Engineer: The target is a beta-lactamase hydrolase-like protein phosphatase-like domain-containing protein from Robiginitomaculaceae: MKELPGDVFITGQLLSAQMQALAEQGVMGFINNRPDMEAPLQPLSQEMEAAAHTIGVDYHHIPMSGGLTPGLIDASVTAYETMPRPIVAFCASGMRSAALWAFAHVEKMGVDGVLDAISAIGINLEQLRTPLTEFAEQKNTG

The starting design is a 65-residue minibinder: SRREAIREILDEIQKEQGDDAFDEDNPAVQEDMKEIFEMMAGKFPGSYKDFSPETRELFRRLLLQ

How does it sit?

Analyst: Its first helix lies against target Phe9, Leu22 and Gln25. The second runs from the target's Ala92 loop past Met95 and Arg96 toward Phe103 and Pro131. All structures and binding outcomes here are computed predictions, with no experiments behind them.

Engineer: Do Ile36Asp, Glu38Asn and Gly42Leu together make it a weaker binder?

Analyst: Yes, it is predicted to be weaker, so the starting design stays. Binder Ile36 rests against target Met95, Arg96 and Ala99, while binder Glu38 and Gly42 make little or no contact. The candidate cannot be placed reliably. Burying a charge at position 36 is a plausible cause, though not an isolated one.

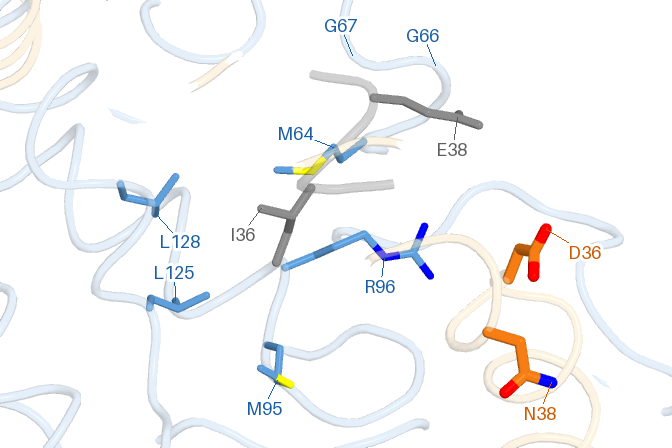
Ile36Asp and Glu38Asn overlaid on the earlier pose near target Gly66, Met95 and Arg96, with old side chains gray, new ones orange and target residues blue. In every panel, a dashed line is a polar contact in that particular model; the description keeps to bonds found in a majority of the models.

Engineer: In what direction, if any, would Ala28Val move binding?

Analyst: Downward, in the prediction, so it is dropped. Binder Ala28 sits against target Ala92 and Ser93, and with valine the pose becomes uncertain. A side chain that branches next to the backbone may fit poorly there.

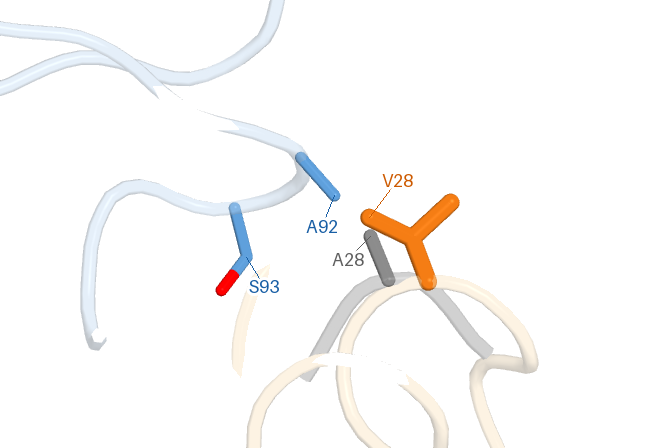
Ala28Val beside target Ala92 and Ser93.

Engineer: Predict the consequence of Arg3Lys and Asp32Asn for target engagement.

Analyst: Probably far weaker engagement, and neither is kept. Binder Arg3 forms salt bridges with target Glu3 and Asp7. Binder Asp32 hydrogen-bonds to the target backbone from Ala92 through Met95 and pairs with Arg96. No dependable pose emerges for the candidate. Lysine preserves its position's charge while asparagine does not, making Asp32Asn the likelier cause.

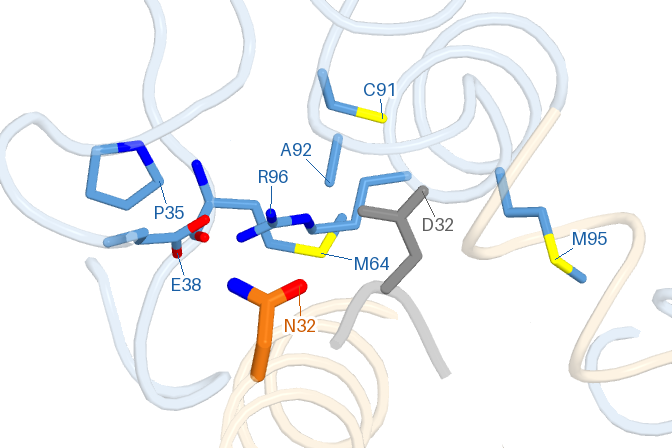
Asp32Asn overlaid on the earlier pose near target Cys91, Ala92, Met95 and Arg96.

Engineer: I wonder whether Met40Ile with Lys43Asn weakens binding.

Analyst: It is predicted to be far stronger, in fact, and this becomes the best design so far. Binder Ile40 meets target Gln127, Leu128 and Pro131, as methionine does. Binder Lys43 only grazes target Leu68, whereas Asn43 lies against it and hydrogen-bonds to its backbone. That bond, the less flexible isoleucine, or both could be responsible.

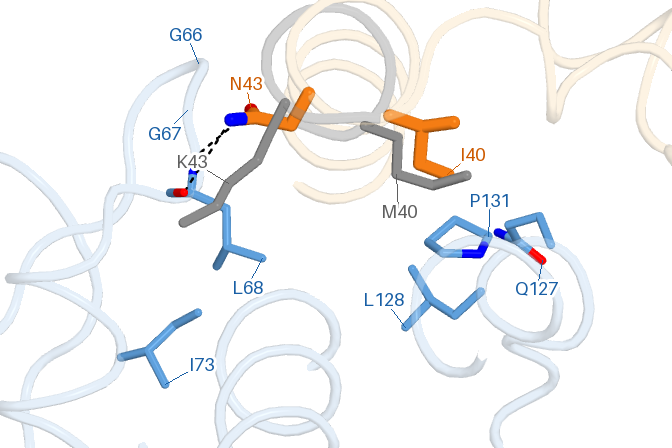
Met40Ile and Lys43Asn with target Leu68, Gln127, Leu128 and Pro131.

Engineer: Do Arg3Ala and Phe22Leu make that design a weaker binder?

Analyst: No, predicted binding is about the same, and they are not adopted. Binder position 3 loses its salt bridges to target Glu3 and Asp7. Binder Leu22 reaches target Ile123, where Phe22 has no stable contact in the best design so far. Either those bridges matter little or the changes offset each other.

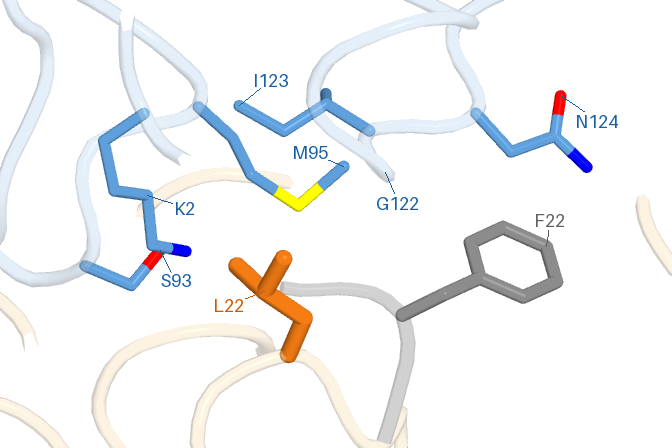
Phe22Leu near target Lys2, Met95 and Ile123.

Engineer: Which way, if any, would Ile40Leu move binding?

Analyst: Downward, by prediction, so isoleucine stays. Both side chains touch target Gln127, Leu128 and Pro131, but with leucine, binder Ile36, Met39 and Ser47 lose target Ala99, Phe103 and Thr130, respectively. Although binder Phe22 gains target Gly122, the different branching seems to unsettle neighboring packing.

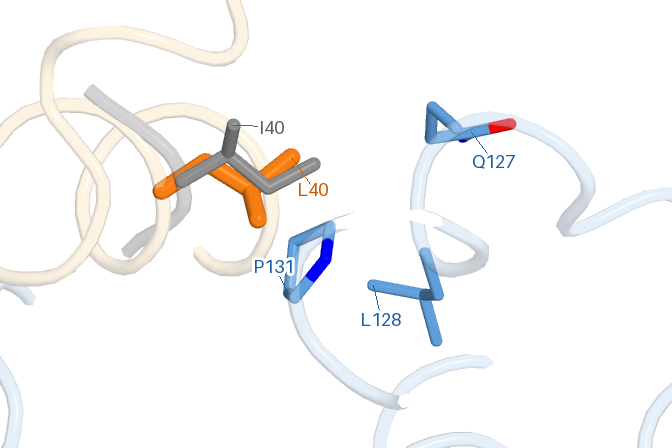
Ile40Leu against target Gln127, Leu128 and Pro131.

Engineer: What do you predict for engagement with Asn43Phe?

Analyst: Probably no real change, so asparagine remains. The ring gives up the hydrogen bond to target Leu68 and leans on Leu68 and Thr69, while binder Met39 and Phe44 lose touch with Leu68. The new packing may roughly repay those losses.

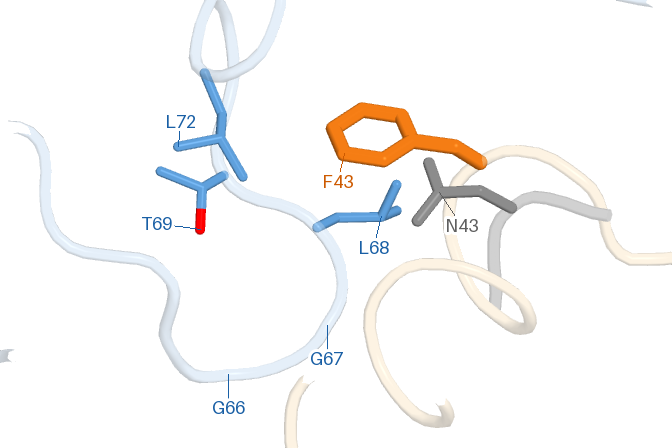
Asn43Phe near target Gly67, Leu68 and Thr69.

Engineer: Can you tell me whether Ala28Ile, Ile36Leu and Phe44Trp weaken the binder?

Analyst: Yes, modelled binding is far weaker, and all are discarded. Beforehand, binder Ala28 touches the target's Ala92 loop, Ile36 its Met95 helix, and Phe44 a patch including Phe103, Pro131 and Phe135. Afterward there is no trustworthy pose. Added bulk or altered branching could spoil any of these fits.

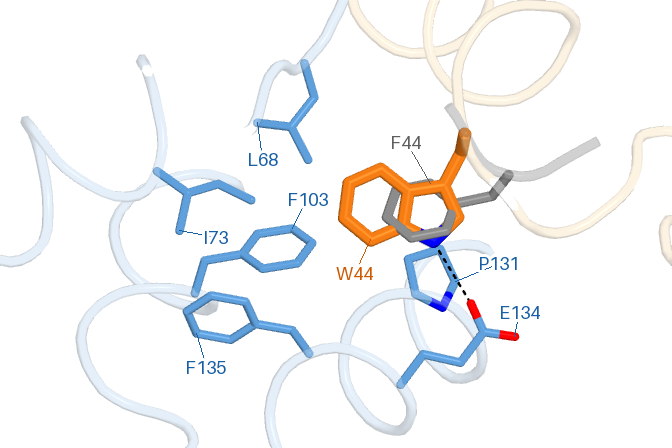
Phe44Trp among target Leu68, Phe103, Pro131 and Phe135.

Engineer: Is the binder weaker with Arg3His, Leu10Arg and Ala28Gln?

Analyst: Yes, it is computed to be weaker, so none is kept. Binder position 10 leaves target Phe9, Thr11 and Leu22 and touches Met1 instead, suggesting that arginine suits this largely nonpolar patch poorly. Binder His3 replaces the salt bridges with a hydrogen bond to target Asp7, and binder Gln28 still meets target Ala92 and Ser93. The individual effects cannot be separated.

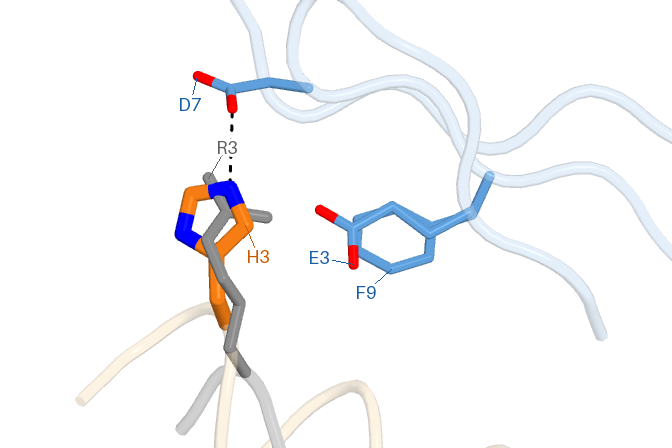
Arg3His near target Glu3, Asp7 and Phe9.

Engineer: In what direction would Glu31Asp shift binding, if at all?

Analyst: Predicted binding stays put, and glutamate is retained. The shorter aspartate keeps the salt bridge to target Arg34 but loses target Arg96 and Ala92, so those contacts appear dispensable for this position. Both acids sit near the like-charged target Glu38.

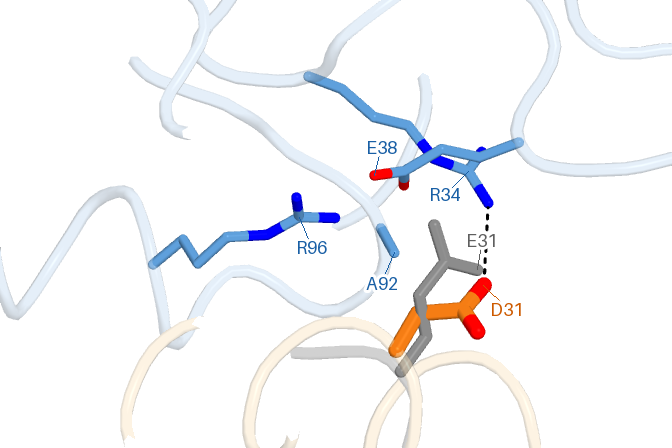
Glu31Asp with target Arg34, Glu38 and Arg96.

Engineer: Predict what Phe44Met does to engagement.

Analyst: Probably far weaker engagement, so it is rejected. Binder Phe44 contacts target Leu68, Phe103, Pro131, Glu134 and Phe135. Methionine keeps only Pro131, which binder Ile40 now loses. A thin, flexible chain apparently cannot cover this patch as a broad ring does.

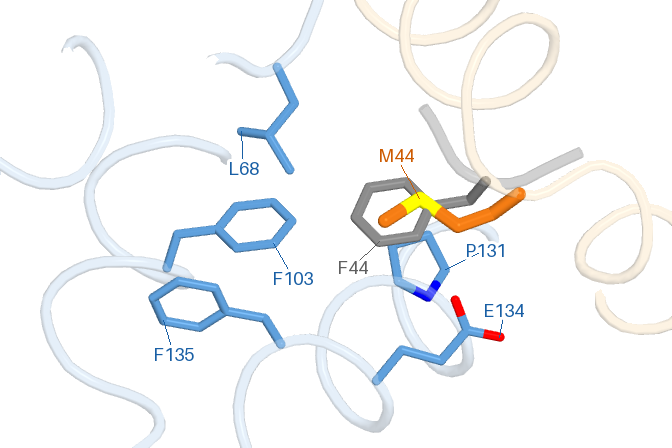
Phe44Met near target Phe103, Pro131 and Phe135.

Engineer: I wonder if Glu16Gln and Met33Asp make a weaker binder.

Analyst: Yes, far weaker in the prediction, and both are dropped. Binder Glu16 hydrogen-bonds to target Gln18, and binder Met33 rests on target Met95. The candidate's placement is too uncertain to give new contacts. A charge beside nonpolar Met95 may be costly, though Glu16Gln could contribute.

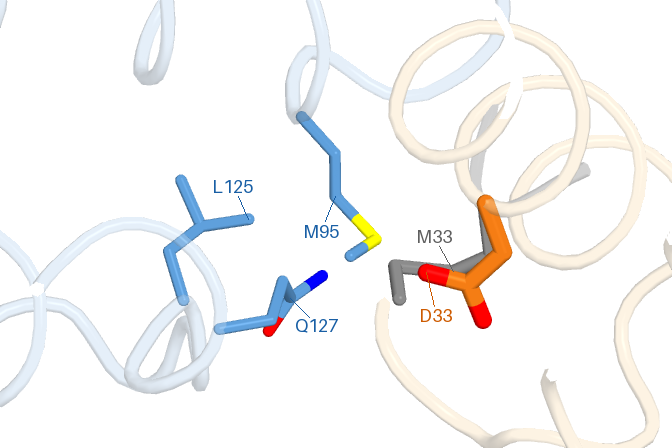
Met33Asp near target Met95, Leu125 and Gln127.

Engineer: Does Met39Phe make the binder weaker?

Analyst: No, it is predicted to be stronger, and it becomes the best design so far. The ring keeps target Met64 and Phe103 and exchanges Gly67 and Leu68 for Leu72 and Ile73, plausibly filling this hydrophobic site more fully. Binder Glu38 and Asn43 gain hydrogen bonds to the backbone of target Gly67, while Asn43 loses its bond to target Leu68.

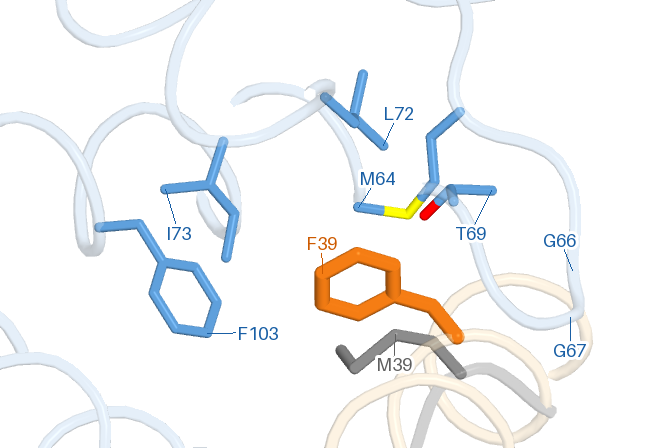
Met39Phe among target Met64, Leu72, Ile73 and Phe103.

Engineer: Where, if anywhere, would Glu4Met, Asp19Thr and Phe44Tyr move binding?

Analyst: Upward, as modelled, and all three join the best design so far. Binder position 4 has no consistent contact either way, while Thr19 newly touches target Ser93. Binder Tyr44 keeps target Ile73, Phe103, Pro131 and Glu134 but loses Phe135. Binder Gln14 and Asp20 gain hydrogen bonds to target Ile10 and Lys2, respectively. No single mutation can take the credit.

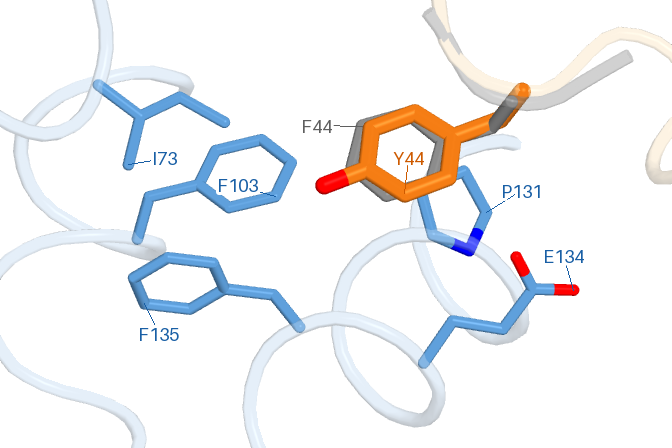
Phe44Tyr with target Ile73, Phe103, Pro131 and Glu134.

Engineer: What consequence do you expect from Met33Asn and Asp50Thr?

Analyst: Probably unchanged engagement, so neither is carried forward. Binder Asn33 still touches target Met95 and adds a hydrogen bond to Gln127, while binder Thr50 preserves the bond to target Thr130. Binder Asp32 loses its bond to target Ala92. Position 33 seems to tolerate a neutral polar side chain.

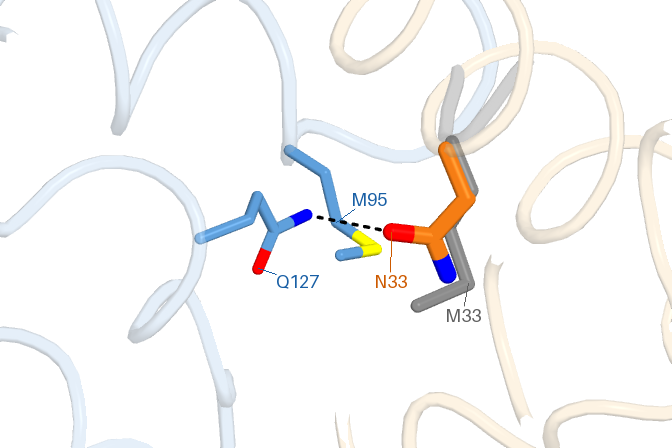
Met33Asn beside target Met95 and Gln127.

Engineer: Could you tell me if Gln17Arg with Glu38Ala weakens binding?

Analyst: Yes, weaker binding is expected, and they are left out. Binder Gln17 touches target Gly12 and hydrogen-bonds to the backbone of Gln13, whereas arginine only brushes the surface. Binder Ala38 keeps its position's contacts with target Gly66 and Gly67, which points tentatively to Gln17Arg. Binder Gln14 also loses its bond to target Ile10, and binder Glu31 its bridge to target Arg34.

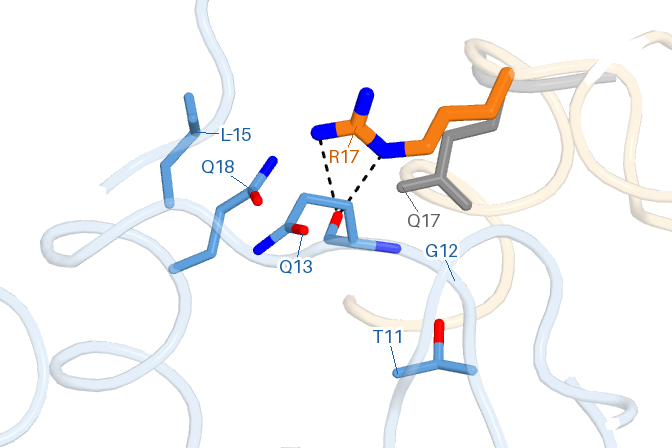
Gln17Arg near target Gly12, Gln13 and Gln18.

Engineer: Which design is best overall?

Analyst: The one carrying Glu4Met, Asp19Thr, Met39Phe, Met40Ile, Lys43Asn and Phe44Tyr. It is predicted to bind far better than the start, with a confidently modelled interface: SRRMAIREILDEIQKEQGTDAFDEDNPAVQEDMKEIFEFIAGNYPGSYKDFSPETRELFRRLLLQ

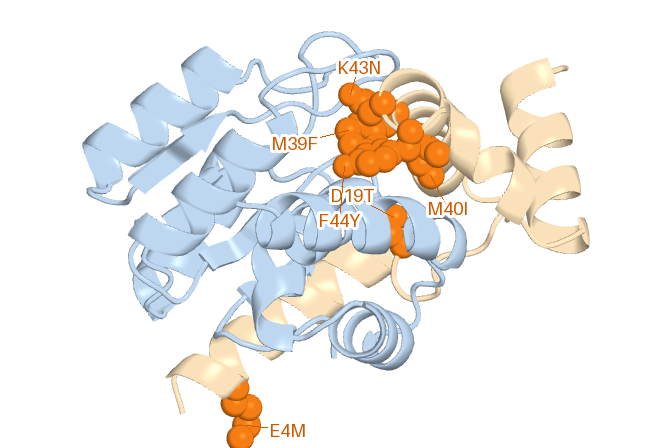
The final complex, with the target pale blue, the binder pale orange and side chains that differ from the start as orange spheres.

Engineer: What does this target want from a binder?

Analyst: The predictions favor well-fitted hydrophobic packing around target Phe103 and Pro131: phenylalanine at binder position 39, isoleucine rather than leucine at 40, and phenylalanine or tyrosine at 44. Asparagine and phenylalanine serve about equally at 43. At the target's Ala92 loop, they favor keeping binder Ala28.

Less certainly, because the evidence comes from combined mutations, they favor binder Asp32 for its charge and hydrogen bonds, nonpolar Leu10 and Ile36, and Gln17 for its bond to the target backbone. Binder positions 3 and 31 look more forgiving. The predictions argue against methionine at 44 and beta-branched residues at 28, and more tentatively against neutralizing 32 or placing a charge at 10, 17, 33 or 36.